Designing a minibinder for a recombinase catalytic domain

The target is a resolvase/invertase-type recombinase catalytic domain-containing protein from Erysipelotrichaceae.

Target sequence: MDSKLNIWIHCRVTNESERILLEYQKNKVLEFLDDMNVRIIGVSQEVNAGRDPHTRALDTIKIHAQRGDLDVVIVTDKTRLLVSEERFQEFKLICEMYNVQIIDLQEGERFFQDFVLRICS

Starting binder: NEEEEEEEEEEMMMMMMMMVMEQASEEQREQLTAALEKAVKMLRDTGDSDMAYVYLMLSILLVRKNQ

Computed backbone of the complex, before any changes:
């Protein structure tokens, strides 16, 4: 029985001038994983417009998903993966087909508070 | 719009938890219940909904992985 989740952290900025924010994005995700039962198997950091679903990083993530050695991709927000909603949903569907869940930290902030409060009330 | 997105994410999380609970052993059901209680406690104690969300989601996914 494997008691840890295999995590991939993905970071992206559009312009070279924003490159310093790649480390910020990575560190932000790492703060959420402290004391969690996880194993980080990879970190990718890209500088591009977020329009190509076939970058080396995104292809690598899909390969790990297909091999069954990846459980979760975590991003600070979904546009770090792809800026187009359509392209993002296509990538998400591929990941989910191989039991890889995408966690978008920005969605958690907006939704979970209402969800938990509804249950606890 | 944000309200529709919030409702969709809540439904997806509830659906995932329900699917995992349907296949769960007694021990796994206890793990999920404990995880939910802890996530609620984290939210109440700190107000950090992002941390509570990530904790709960990872807990659900860990149980799913062991099924």
């Amino acid at each position: 029985m494997d008691s840890k989740l295999n995590i991939w952290i993905h970071c992206r900025v559009t312009n070279e001038s924003e490159r310093i924010l790649l480390e910020y994005q990575k560190n932000k995700v790492l703060e959420f994983l402290d004391d969690m039962n996880v194993r980080i198997i990879g970190v990718s950091q890209e500088v591009n417009a977020g329009r190509d679903p076939h970058t080396r990083a995104l292809d690598t993530i899909k390969i790990h998903a297909q091999r069954g050695d990846l459980d979760v991709v975590i991003v600070t927000d979904k546009t770090r993966l792809l800026v187009s909603e359509e392209r993002f949903q296509e990538f998400k569907l591929i990941c989910e087909m191989y039991n890889v869940q995408i966690i978008d930290l920005q969605e958690g902030e907006r939704f979970f508070q209402d969800f938990v409060l509804r249950i606890c009330s | 719009n944000e309200e529709e997105e919030e409702e969709e994410e809540e439904e997806m999380m509830m659906m995932m938890m329900m699917m995992v609970m349907e296949q769960a052993s007694e021990e796994q059901r206890e793990q999920l219940t404990a995880a939910l209680e802890k996530a609620v406690k984290m939210l109440r104690d700190t107000g950090d909904s992002d941390m509570a969300y990530v904790y709960l989601m990872l807990s659900i996914l860990l149980v799913r992985k062991n099924q």

All structures and binding outcomes here are computed, and none has been measured.

Trial 1. In binder helix 3, Ser49 grazes the target's Gly108, Glu109 and Phe112, while Met51 rests on its Phe32. What do Ser49Lys and Met51Leu do together? Prediction: Computed binding goes down sharply, and the starting design remains the current lead. Lys49 forms a salt bridge with target Glu109, and Leu51 still meets Phe32. These reasonable-looking contacts do not explain the loss.

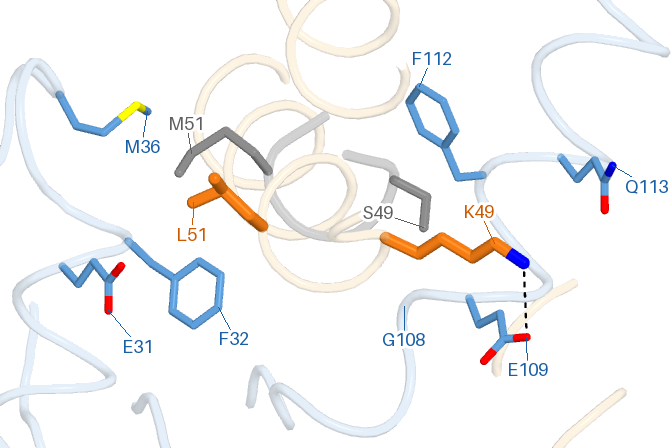
Ser49Lys and Met51Leu near target Glu109 and Phe32, with old side chains gray, new ones orange and target residues blue. Each close-up shows one of several predicted models, with close polar atoms joined by dashes; the text goes by what most predictions agree on, which may be fewer bonds.

Trial 2. Leu43, in binder helix 2, has no lasting target contact, and Tyr53, in helix 3, lies against target Gly108. How does the binder fare with Leu43Ala and Tyr53Leu? Prediction: There is a large drop in computed binding, so neither is kept. Both new residues touch target Phe112, and Leu53 also reaches Glu107 and Phe111, but binder Asp50 and Leu56 lose their packing. The smaller side chains may seat the helices differently.

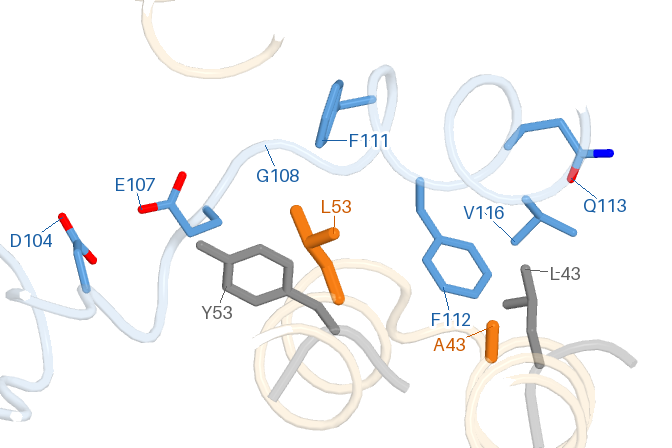
Tyr53Leu and Leu43Ala with target Glu107, Gly108, Phe111 and Phe112.

Trial 3. Binder Glu2 makes no regular contact from helix 1, whereas Leu62, late in helix 3, covers the target's Ser3, Lys4, Leu5 and Asn37. What follows from Glu2Val and Leu62Phe? Prediction: Computed binding is essentially unchanged, and the current lead stands. Val2 stays off the interface, and Phe62 retains only Ser3 and Leu5, suggesting that this edge accepts a ring without rewarding it.

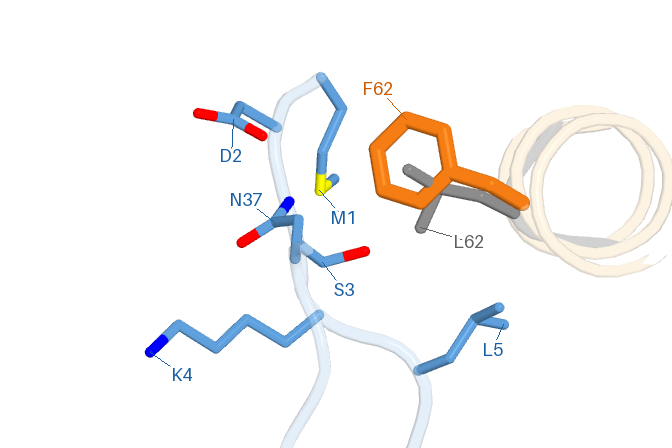
Leu62Phe beside target Ser3, Lys4, Leu5 and Asn37.

Trial 4. Binder Glu9, in helix 1, has no consistent partner. Lys65, near the end of helix 3, forms a salt bridge with target Asp71 and a hydrogen bond to the Lys4 backbone. Do Glu9Ile and Lys65Arg matter? Prediction: Computed binding holds about level, and the pair is set aside. Ile9 meets target Glu107, while Arg65 preserves both interactions and adds Asp2. Either positive side chain seems able to serve Asp71.

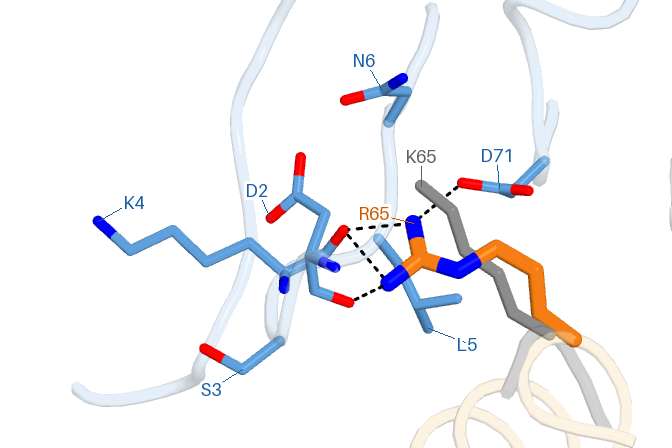
Lys65Arg with target Asp2, Lys4 and Asp71.

Trial 5. Binder Glu7, in helix 1, lacks a stable contact, and Asp50, early in helix 3, touches target Phe32. What happens with Glu7Leu and Asp50Tyr? Prediction: Computed binding goes down, leaving the current lead in place. Leu7 only brushes target Phe111. Tyr50 spreads over Phe32, Leu105, Gln106 and Glu109 and hydrogen-bonds to Glu109, so the contacts offer no clear reason for the decline.

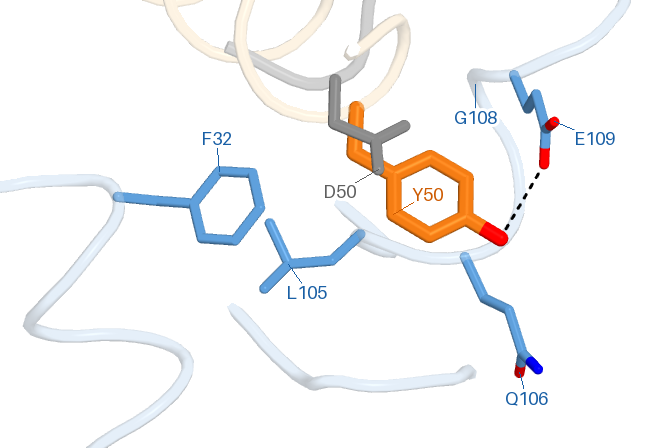
Asp50Tyr among target Phe32, Leu105, Gln106 and Glu109.

Trial 6. Binder Met16, in helix 1, skims target Gln101. In helix 3, Ala52 sits on target Phe112, and Leu58 on Leu5, Met36 and Ile103. What comes of Met16Asn, Ala52Ile and Leu58His? Prediction: Computed binding goes down steeply, and all three are discarded. The binder has no reliable placement, so new contacts cannot be read. Polar histidine plausibly suits the greasy patch poorly, though the other mutations may contribute.

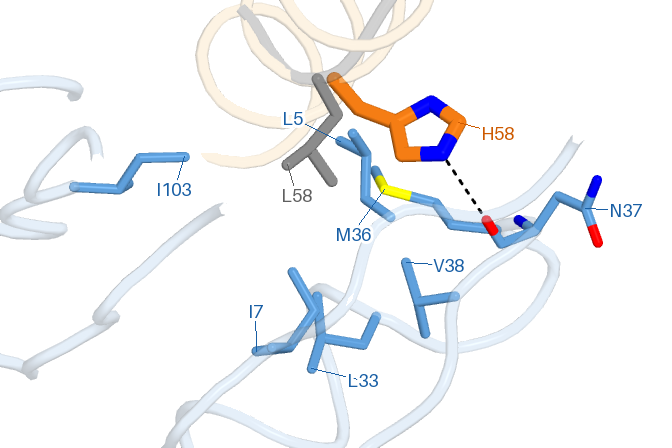
Leu58His with target Leu5, Met36 and Ile103.

Trial 7. Binder Glu5, in helix 1, holds no target contact, and Leu62 still lies over the target's Ser3, Lys4, Leu5 and Asn37. Which way do Glu5Asn and Leu62Pro move things? Prediction: Computed binding goes up, making this the current lead. Asn5 has no partner, Pro62 keeps only Leu5, and the binder shifts. Its Met16 now meets target Phe112 and Gln113, and its Glu10 leaves the like-charged Asp114, although its Glu9 approaches Glu109. Proline may disturb the end of helix 3 and favor this new seating, but neither mutation is tested alone.

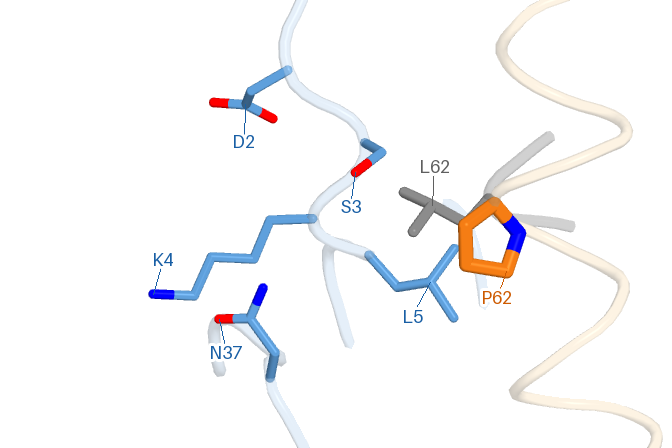
Leu62Pro beside target Ser3, Lys4, Leu5 and Asn37.

Trial 8. Binder Glu9 now sits near the like charge of target Glu109, which binder Ser49 grazes. Arg64, in helix 3, just reaches target Ile119. What is the effect of Glu9Tyr, Ser49Lys and Arg64Lys? Prediction: Up goes computed binding, and all three join the current lead. Tyr9 has no firm contact, Lys49 forms a salt bridge with Glu109, and Lys64 remains marginal. Replacing repulsion with attraction around Glu109 probably helps. The same bridge accompanies a loss in trial 1, so it is no guarantee by itself.

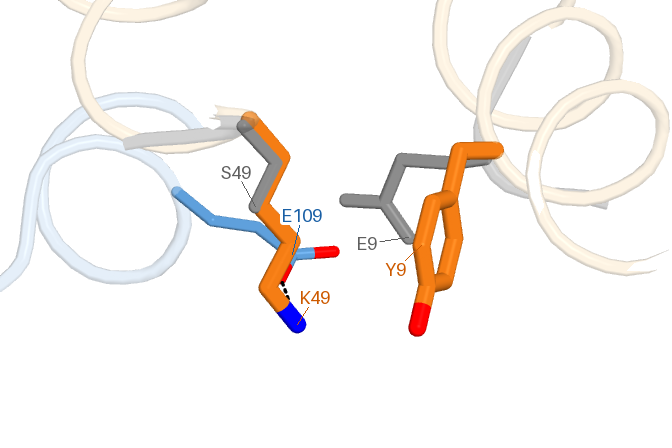
Ser49Lys and Glu9Tyr around target Glu109.

Trial 9. Binder Met19, in helix 1, leans on target Val116. In helix 3, Tyr53 covers target Gly108, Glu109 and Phe112, and Ile60 meets Phe112 and Phe115. How do Met19Leu, Tyr53Phe and Ile60Leu turn out? Prediction: Computed binding goes down a long way, and the current lead is retained. The binder moves, leaving all three new residues without lasting contacts. Even conservative swaps can apparently upset the fit to this target helix, though no single one can be blamed.

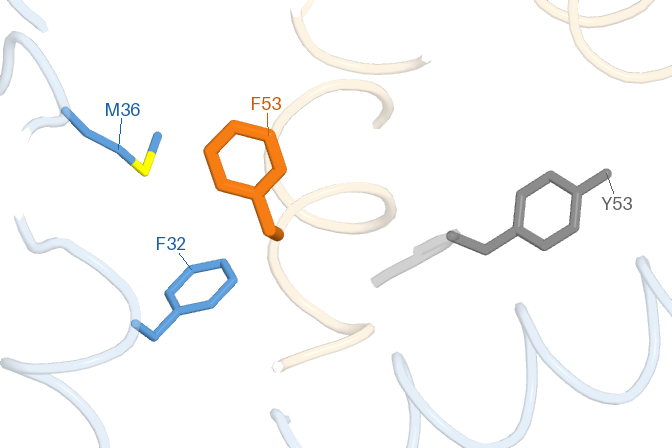
Tyr53Phe with target Phe32 and Met36, the old binder superimposed on the new pose.

Trial 10. Binder Met12, in helix 1, brushes target Glu109, and Met19 rests on Val116. Binder Asp50 lies along target Gln106 to Gly108, hydrogen-bonding to the backbone of Gly108 and Glu109. What about Met12Ser, Met19Phe and Asp50Val? Prediction: The trio sends computed binding far down and is dropped. Ser12 loses contact, Phe19 scarcely reaches target Cys120, and Val50 turns to Phe32 and Leu105. Valine's side chain cannot accept hydrogen bonds from the backbone, a likely cost alongside the loosening of helix 1.

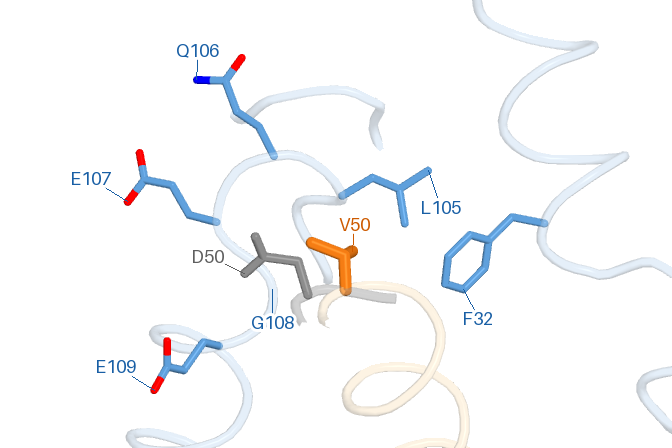
Asp50Val with target Phe32 and the stretch from Leu105 to Glu109.

Trial 11. In binder helix 1, Val20 presses on target Val116, while Gln23 touches Cys120 and hydrogen-bonds to its backbone. Where do Val20Pro and Gln23Lys lead? Prediction: Computed binding goes down heavily, and neither is adopted. No dependable arrangement of the complex emerges. Proline may break the helix where it needs a nonpolar contact, and lysine may replace glutamine's hydrogen bond poorly.

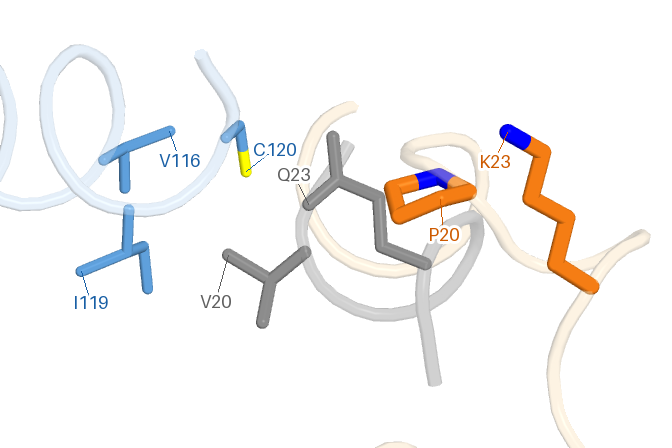
Val20Pro and Gln23Lys near target Val116, Ile119 and Cys120, with the variant overlaid on the earlier design's pose.

Trial 12. Binder Tyr53 covers target Gly108, Glu109 and Phe112, and Leu61, further along helix 3, touches Leu5, Gln101 and Phe115. What results from Tyr53Phe with Leu61Ile? Prediction: Computed binding goes up, and this becomes the current lead. Both residues keep their partners, while binder Met12 settles on target Glu109 and Met16 gains Val116 and Leu117. Closer packing of helix 1 may outweigh the hydrogen bonds lost by binder Gln23 and Lys65. Tyr53Phe also appears in trial 9, so its companions evidently matter.

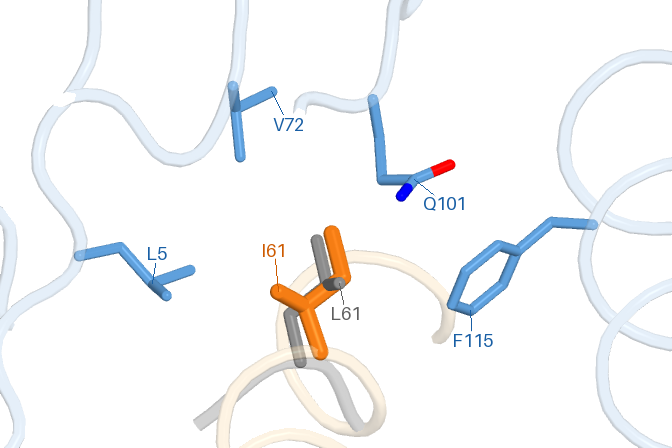
Leu61Ile among target Leu5, Val72, Gln101 and Phe115.

Trial 13. Along binder helix 1, Tyr9 now lies on target Glu109, and Val20 on Val116. How does the interface respond to Tyr9Ala and Val20Glu? Prediction: With computed binding sharply down, the current lead stays. Ala9 loses contact, Glu20 meets target Ile119 instead, and binder Met17 and Gln23 let go of Phe112 and Cys120. A charge probably sits badly on this nonpolar surface, though removing the tyrosine may also cost something.

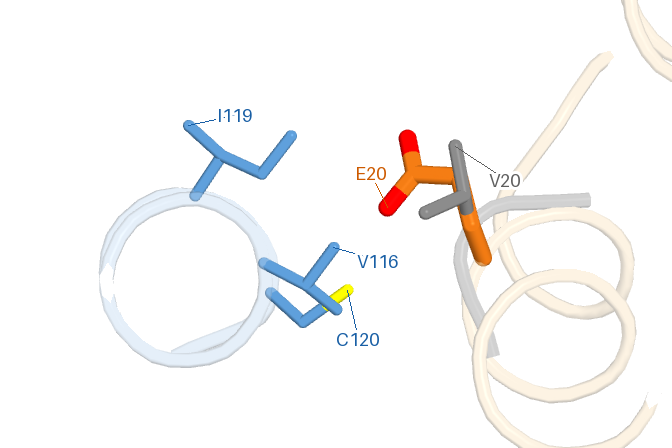
Val20Glu near target Val116, Ile119 and Cys120.

Trial 14. Binder Met57, midway along helix 3, nestles among target Gln101, Ile103, Phe111, Phe112 and Phe115, and Lys64 touches Ile119. What do Met57Tyr and Lys64Phe bring? Prediction: Computed binding goes down by a wide margin, and both are left behind. Tyr57 loses Gln101 and Phe111, Phe64 moves to Phe115, and binder Leu58 loses target Phe32. A rigid ring may fit this pocket less well than flexible methionine.

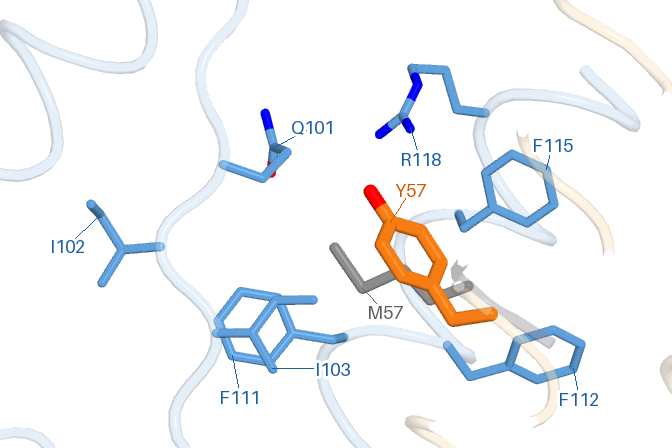
Met57Tyr with target Gln101, Ile103, Phe111, Phe112 and Phe115.

Trial 15. Binder Met12 lies on target Glu109 and Gln113, while Val54, in helix 3, contacts Phe32, Ile103, Leu105 and Gly108. What is the outcome of Met12Lys and Val54Thr? Prediction: Computed binding hardly moves, so the current lead is kept. Lys12 adds a salt bridge to Glu109 and a hydrogen bond to Gln113, and Thr54 retains every partner except Gly108. Those gains may offset a hydroxyl in a greasy site, or both mutations may be neutral.

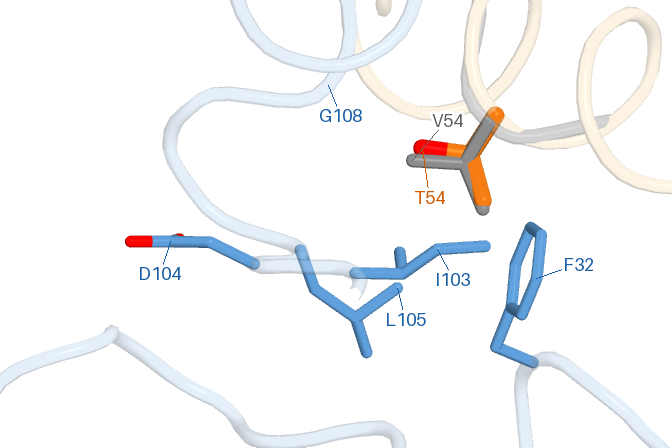
Val54Thr among target Phe32, Ile103, Leu105 and Gly108.

Trial 16. Binder Phe53 covers target Gly108, Glu109 and Phe112, and Leu58 reaches Leu5, Phe32, Met36, Val72 and Ile103. How do Phe53Leu and Leu58Val fare? Prediction: A large fall in computed binding follows, and neither is retained. Leu53 loses Gly108, Val58 keeps only Met36, and several helix 1 contacts disappear. Valine is probably too short for its pocket, and leucine may lie less flat over glycine than a ring does.

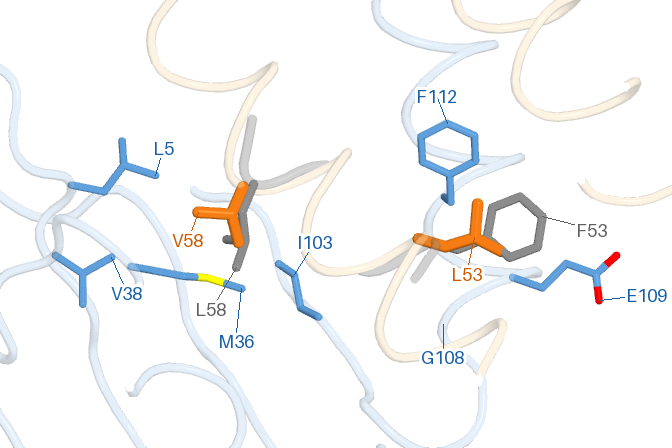
Leu58Val and Phe53Leu with target Leu5, Met36, Ile103, Gly108, Glu109 and Phe112.

The best design overall comes from trial 12 and carries Glu5Asn, Glu9Tyr, Ser49Lys, Tyr53Phe, Leu61Ile, Leu62Pro and Arg64Lys. Its computed binding is far above that of the starting design, and its interface is predicted with confidence.

Final binder: NEEENEEEYEEMMMMMMMMVMEQASEEQREQLTAALEKAVKMLRDTGDKDMAFVYLMLSIIPVKKNQ

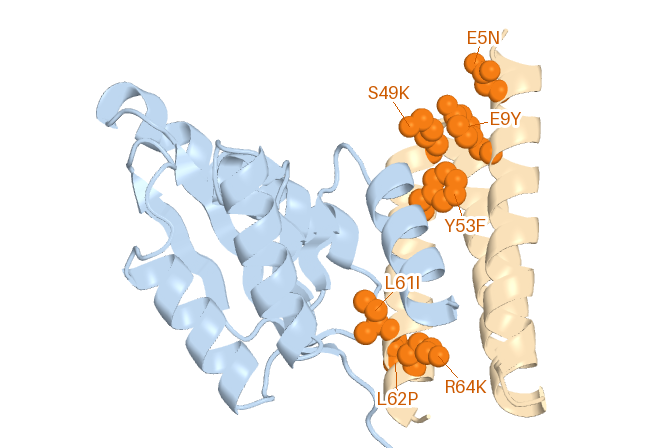
The whole final complex, with the target pale blue, the binder pale orange and side chains that differ from the start as orange spheres.

What does this target want from a binder? The predictions favor a nonpolar face on helix 3, set between the target's strands and its last helix. Binder position 58 suits a full-length leucine against target Leu5, Phe32, Met36, Val72 and Ile103, and position 57 a flexible methionine beside Phe111, Phe112 and Phe115. An aromatic ring at 53 covers target Gly108, supported by valine at 54 and isoleucine at 61. From helix 1, Met16 and Val20 supply nonpolar packing around target Val116.

At the edges, the predictions favor Asp50 against the backbone of target Gly108 and Glu109, Lys49 with an uncharged position 9 near Glu109, and a positive residue at 65 for target Asp71. Proline belongs to a favored pair at 62, near a helix end, but to a disfavored pair at 20. The predictions also weigh against histidine or valine at 58, tyrosine at 57, leucine at 53, tyrosine or valine at 50, and a charge at 20. Because the mutations come in groups, each preference is an inference, and an extra contact or salt bridge does not ensure better computed binding.